# Mutations in a minibinder against a Marivita DUF6455 domain-containing protein

Target, the DUF6455 domain-containing protein: MSYDSKREAHTQLVLGMADRQGLDLQEMVLRAEISEEQFELAVDRCMGCTQPDACKCLLDSAGPALELPEYCRNGDMFGALKPK

Starting binder, 76 residues: NVEDLLSKDVRKLYRKLIKEAKKIAKKRGKTRKFEKILKRAKKFLRFLIKDGASDKELKKFLRKMAKYMIKEALKN

Predicted starting complex, target first:
């Protein structure tokens, strides 16, 4: 199993979970609201997650909004990015 | 050159979308803004490629990129 394959899976988890929090991270990069490096750090944090299968199961369920799981290592970042 | 890292199919879409967005930006006097967005988009695209993004995911980003570039070019 290649490292690239695992990393891409986590990138999709980061993007998917952010979307469920109302955050379009790719557009935010284009808008310079986050840097490419901040996005990379988010993927790095997700790579350290011990529950990626549980995260994927939540993202595969129906529904536009999803409560962020306690184990998500990107919770602080997502919280800081949400509009208030 | 980030486009050299793309498959033929994805590279063809990249070139088409950039050409369209650049033409609109030029007509609207927004070339500097276009180039700034393109610089960020290229850097992020390189990250996605290194990360192992599929052609499908790369095309999805490219369309988002072009849509944003055109939107910014059409602002007054």
């Amino acid at each position: 199993m290649s490292y690239d394959s695992k990393r891409e899976a986590h990138t999709q988890l980061v993007l998917g979970m952010a979307d469920r929090q109302g955050l379009d991270l790719q557009e935010m990069v284009l808008r310079a609201e986050i840097s490419e490096e901040q996005f990379e750090l988010a993927v790095d944090r997700c790579m350290g997650c011990t529950q990626p299968d549980a995260c994927k199961c939540l993202l595969d369920s129906a529904g536009p909004a999803l409560e962020l799981p306690e184990y998500c290592r990107n919770g602080d970042m997502f919280g800081a990015l949400k509009p208030k | 050159n980030v486009e050299d890292l793309l498959s033929k199919d994805v590279r063809k879409l990249y070139r088409k979308l950039i050409k369209e967005a650049k033409k609109i930006a030029k007509k609207r006097g927004k070339t500097r803004k276009f180039e700034k967005i393109l610089k960020r988009a290229k850097k992020f695209l390189r990250f996605l490629i290194k990360d192992g993004a599929s052609d499908k995911e790369l095309k999805k980003f490219l369309r988002k990129m072009a849509k944003y570039m055109i939107k910014e070019a059409l602002k007054n």

The site was mostly helical, with hydrophobic target residues V29, L30 and F39 among many charged ones. From binder helix 2, R40 reached the backbone of target L30, F44 and F47 met target F39, and D51 formed a salt bridge with target R7. From helix 3, F61, M65 and Y68 gathered around target L30, and K64 paired with target D24.

All structures and binding outcomes here were computed, not measured.

## R40→M/F61→N

The R40→M/F61→N variant was predicted to bind far more weakly than the starting design, the first baseline. It could not be placed reliably on the target. Methionine cannot make arginine's hydrogen bond to the target L30 backbone, and asparagine offers little hydrophobic surface to target Q26 and L30, so either mutation could have mattered.

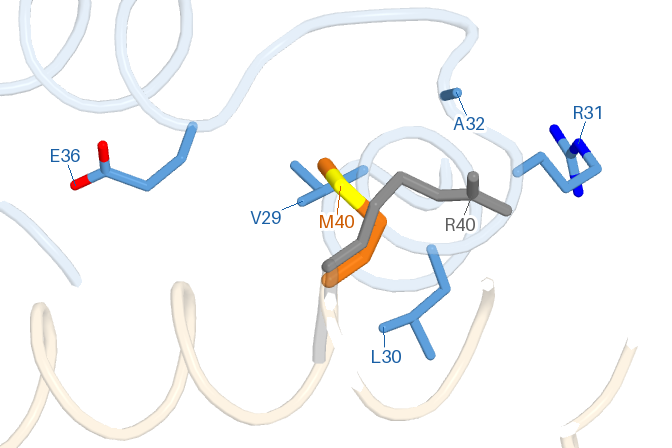
R40→M near target L30 and A32, with the old side chain gray, the new one orange and target residues blue. Throughout, dashed lines are the polar contacts of just the one model drawn; some don't hold up in repeat predictions, and the text doesn't count them.

## K43→Y/K64→F

The calculation strongly disfavored K43→Y/K64→F and gave no dependable complex. Binder K43 had rested against target E36, and binder K64 had paired with target D24. Removing positive charges from this acidic surface was a plausible cause.

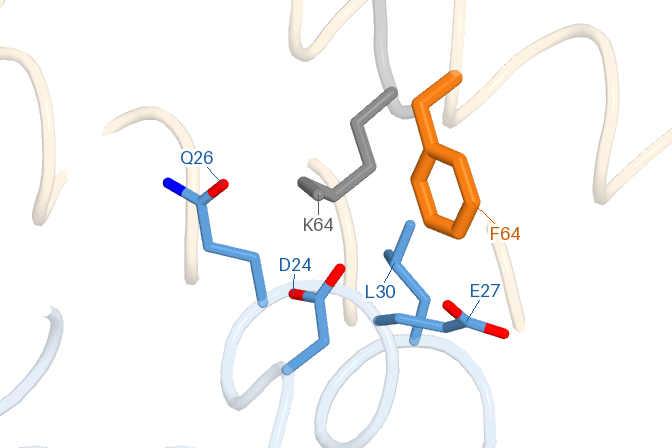
K64→F beside target D24, Q26, E27 and L30.

## D51→Y/F61→Y

With D51→Y/F61→Y, the modelled interaction got weaker. Binder Y51 hydrogen-bonded to target E40 but gave up the salt bridge to target R7 and the hydrogen bond to T11. Binder Y61 kept phenylalanine's partners, which pointed toward position 51 without isolating it.

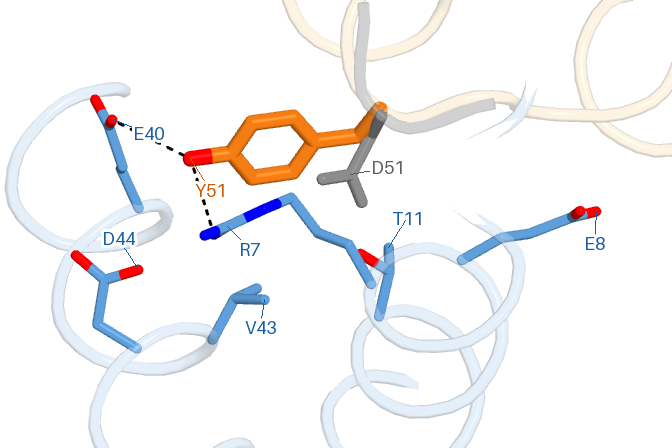
D51→Y among target R7, T11, E40 and V43.

## F44→L

F44→L was predicted to bind more tightly and became the baseline. Leucine kept contact with target Q26, V29 and F39 but not E36. Binder R40 gained a hydrogen bond to the target V29 backbone, while binder K64 lost contact with target Q26. The smaller hydrophobic side chain may have let helix 2 seat better.

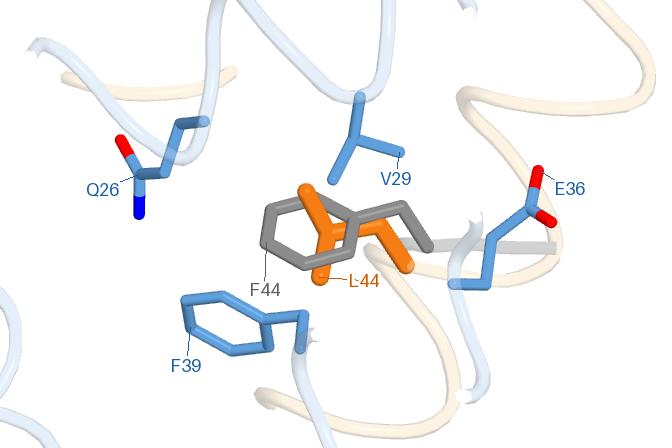
F44→L among target Q26, V29, E36 and F39.

## K43→H/S54→E

By the model, K43→H/S54→E was much less likely to bind. Histidine still met target E36, and binder loop position 54 had no steady partner before or after. Binder M65 lost contact with target L30. These small shifts hardly explained the drop, though a more negative binder may suit this acidic site poorly.

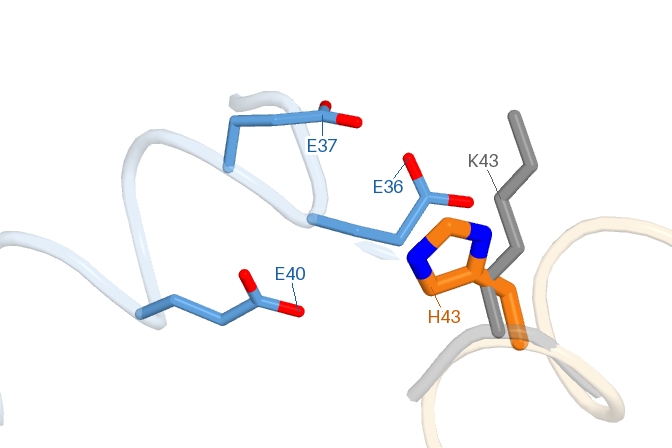
K43→H near target E36, E37 and E40.

## I37→M/D51→G

The calculation disfavored I37→M/D51→G. Either residue at binder position 37 only grazed target L30. Glycine kept a backbone hydrogen bond with target E8 but lost aspartate's links to target R7 and T11, a likely cost. Binder F61 also parted from target L30.

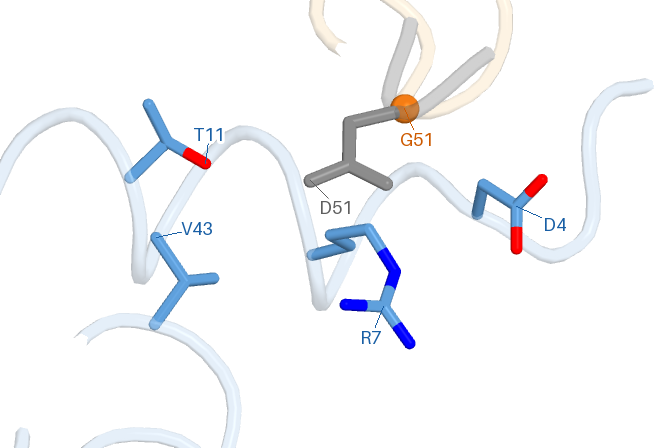
D51→G near target D4, R7, T11 and V43.

## R40→Y/D51→H

Weaker binding was predicted for R40→Y/D51→H. Tyrosine stayed against target A32 without arginine's hydrogen bonds to the backbone of target V29 and L30. Histidine hydrogen-bonded to target R7, but the salt bridge and the bond to target T11 were gone. Polar losses at both positions may have contributed.

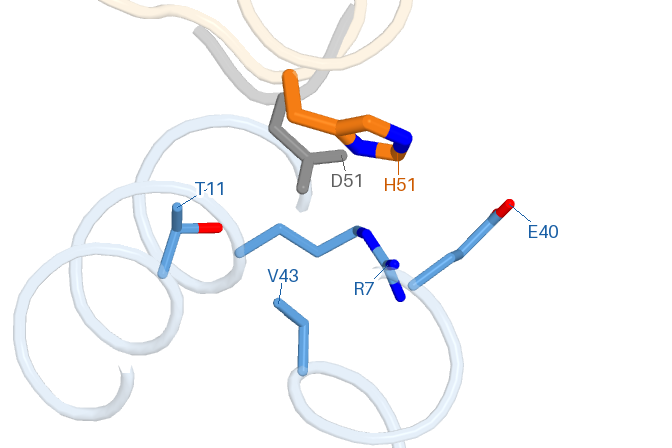
D51→H beside target R7, T11 and E40.

## L44→S/A53→Y

L44→S/A53→Y made binding far less likely in the model, which settled on no clear arrangement. Small, polar serine probably could not replace leucine against target V29 and F39. Tyrosine also added bulk to a binder loop where alanine had just brushed target E8.

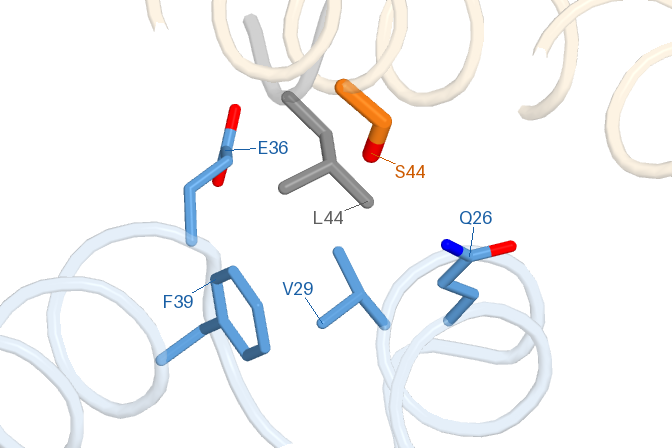
L44→S among target Q26, V29, E36 and F39.

## L44→Y

The modelled interaction got much weaker with L44→Y alone. Tyrosine kept leucine's partners, reached target E36 and hydrogen-bonded to target Q26, but binder K64 no longer lay against target D24 and E27. The larger, more polar side chain may have unsettled the neighboring interface.

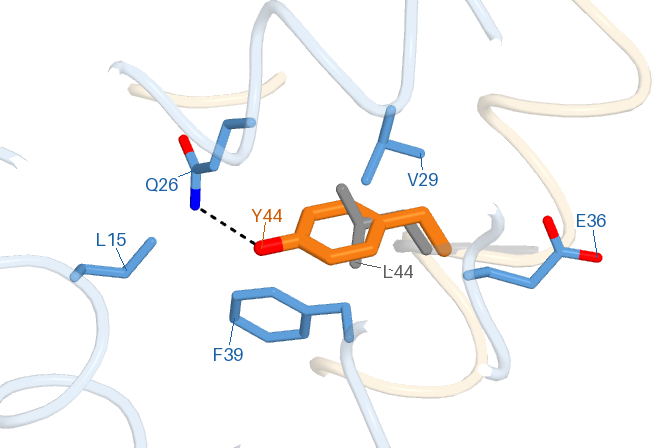
L44→Y among target L15, Q26, V29, E36 and F39.

## G52→M

G52→M was disfavored by the calculation. Methionine lay against target E8, which glycine had only skimmed, and binder K43 gained a salt bridge to target E37. However, binder D51 came close to the like-charged target E40. That repulsion, or the loss of glycine's flexibility in the loop, may have outweighed the gains.

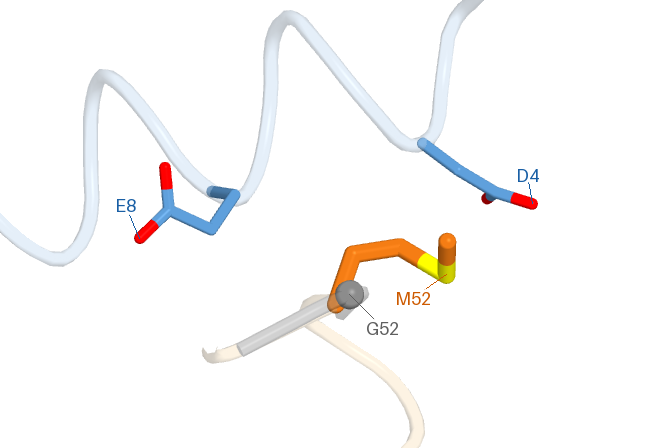
G52→M near target D4 and E8.

## A53→M/E57→D

The calculation favored A53→M/E57→D, and both mutations joined F44→L in the baseline. From the loop, methionine made light contact with target E8, T11, Q12, L15 and Q26. Aspartate hydrogen-bonded to target Q12, which glutamate had simply leaned on, although it sat near the negative target E8. Binder L48 gained contact with target F39, and binder L44 with target E36. The fit seemed closer, but neither mutation was tested alone.

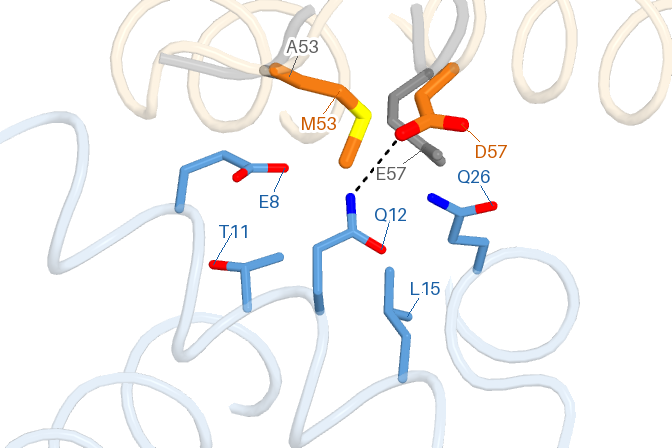
A53→M/E57→D near target E8, T11, Q12, L15 and Q26.

## K64→Y

K64→Y was predicted to bind far more weakly than the new baseline, and its placement was uncertain. Lysine had lain along target D24, Q26 and E27, forming a salt bridge with D24. This single mutation suggested that the acidic patch needed a flexible, positive partner.

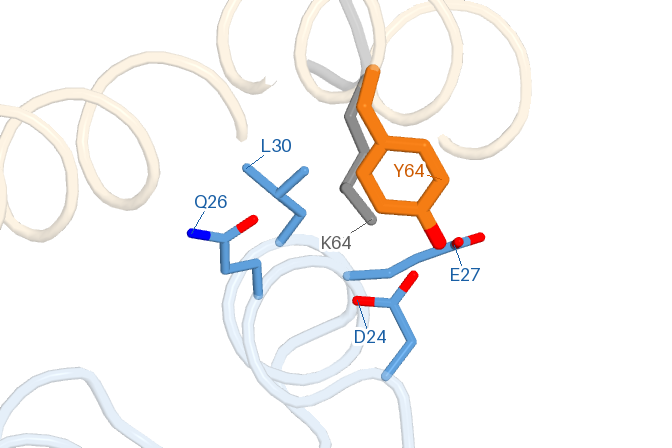
K64→Y overlaid on the baseline's pose, beside target D24, Q26 and E27.

## L48→P

The model rated L48→P much less likely to bind and produced no trustworthy complex. Leucine had touched target F39. Proline lacks the backbone hydrogen that a helix uses for bonding, so it may have distorted binder helix 2 as well as removing that contact.

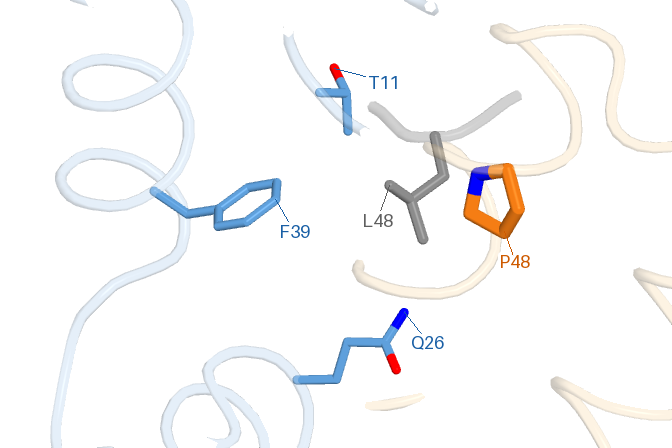
L48→P near target T11, Q26 and F39.

## L48→F/F61→W

L48→F/F61→W weakened the modelled interaction. Both larger side chains kept the earlier partners, and binder F48 also reached target T11. Yet binder L44 lost target Q26 and E36, and binder D57 lost its hydrogen bond to target Q12. The added bulk may have displaced these neighbors.

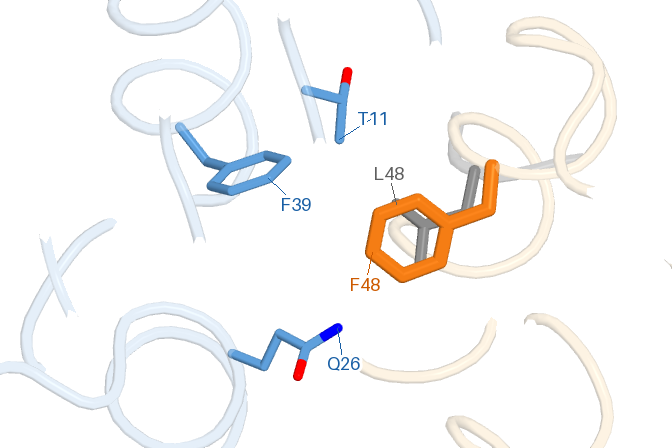
L48→F near target T11, Q26 and F39.

## F61→L/K64→Y

F61→L/K64→Y was heavily disfavored by the calculation, with no reliable binding geometry. It again removed the lysine that paired with target D24. Since K64→Y alone had fared similarly, the effect of a smaller side chain against target Q26 and L30 remained unknown.

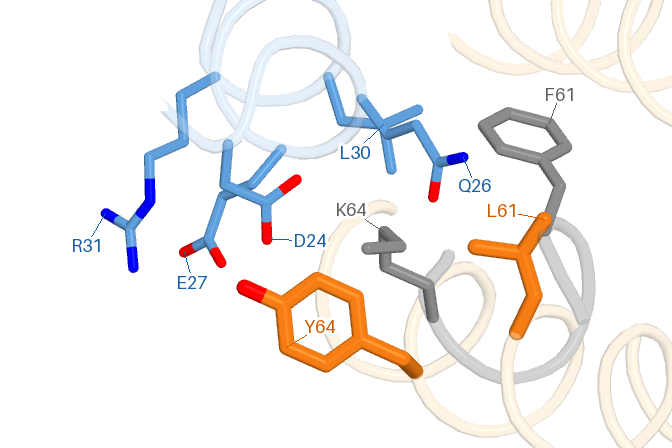
F61→L/K64→Y beside target D24, Q26, E27 and L30.

## L44→Y/G52→R

The L44→Y/G52→R variant was predicted to bind more weakly. Tyrosine again hydrogen-bonded to target Q26, and binder K64 again lost its close fit against target D24. Arginine formed a salt bridge with target D4. This might explain the milder drop than with L44→Y alone, although the baselines differed.

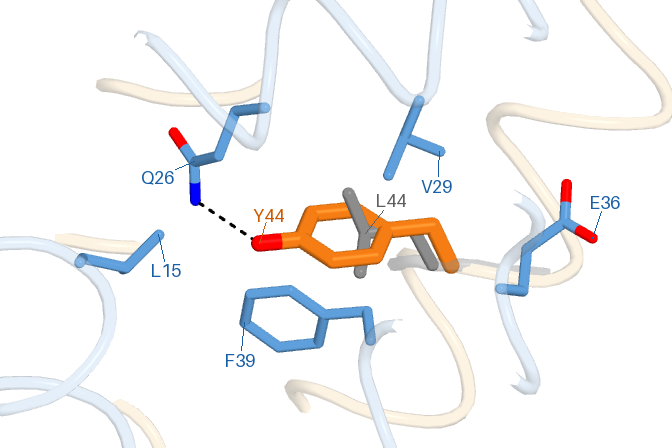
L44→Y surrounded by target L15, Q26, V29, E36 and F39.

## L44→Q

With L44→Q, predicted binding fell sharply, and the binder could not be positioned with confidence. Glutamine is close to leucine in size, so its polarity was the likelier problem beside target V29 and F39.

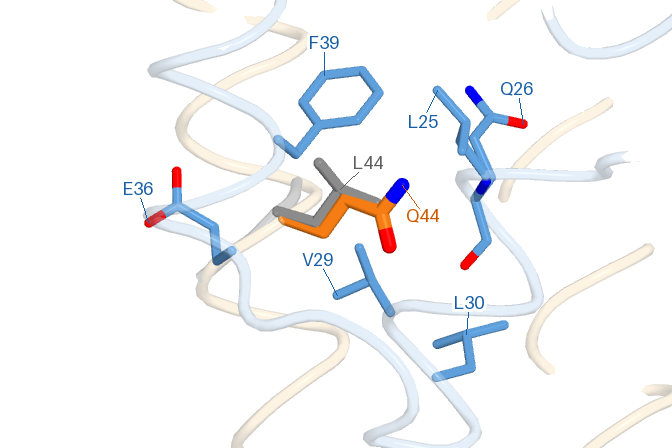
L44→Q overlaid on the baseline's pose, among target Q26, V29, E36 and F39.

## F47→M/D51→E

F47→M/D51→E was less likely to bind, by the model. Methionine met target E36 and E40 but lost the ring's contacts with target R7, F39 and V43. Glutamate kept the salt bridge to target R7, but lost the hydrogen bond to target T11 and approached the like-charged target E40. Either mutation could have been responsible.

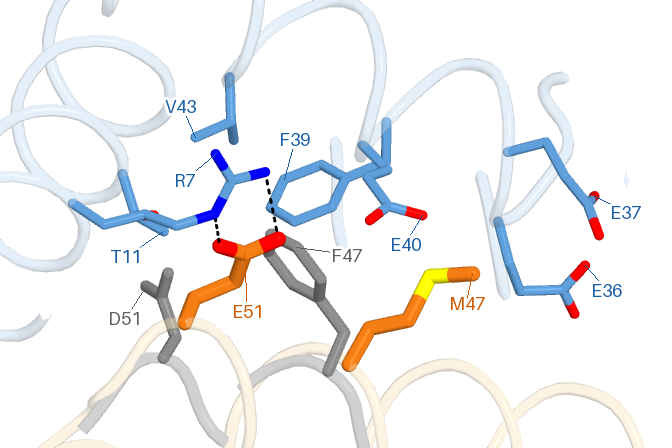
F47→M/D51→E among target R7, T11, F39, E40 and V43.

## F44→L/A53→M/E57→D

The best design overall carried F44→L/A53→M/E57→D. It was predicted to bind much more tightly than the start, with a confidently modelled interface.

Final binder: NVEDLLSKDVRKLYRKLIKEAKKIAKKRGKTRKFEKILKRAKKLLRFLIKDGMSDKDLKKFLRKMAKYMIKEALKN

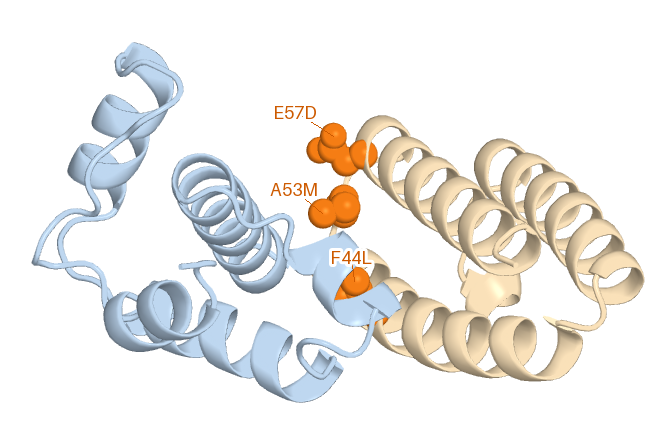
The final complex, with the target pale blue, the binder pale orange and the F44→L/A53→M/E57→D side chains as orange spheres.

## What this target wanted from a binder

The predictions favored a hydrophobic center of moderate bulk. At binder position 44, facing target V29 and F39, leucine beat phenylalanine, and tyrosine and glutamine were strongly disfavored. Binder F47 and L48 also covered target F39, while binder F61, M65 and Y68 covered target L30.

Around that center, the predictions favored matched polar groups: binder K64 against target D24, binder D51 against target R7 and T11, and binder R40 against the backbone of target V29 and L30. Binder M53 and D57, near target Q12, were favored as a pair. Evidence for binder positions 40, 47, 51 and 61 came only from double mutations, and 65 and 68 were never varied.

The calculations argued against polar side chains at binder position 44, aromatics at 64, proline at 48, methionine at 52, and enlarging 48 and 61 together. Added contacts did not by themselves mean tighter predicted binding.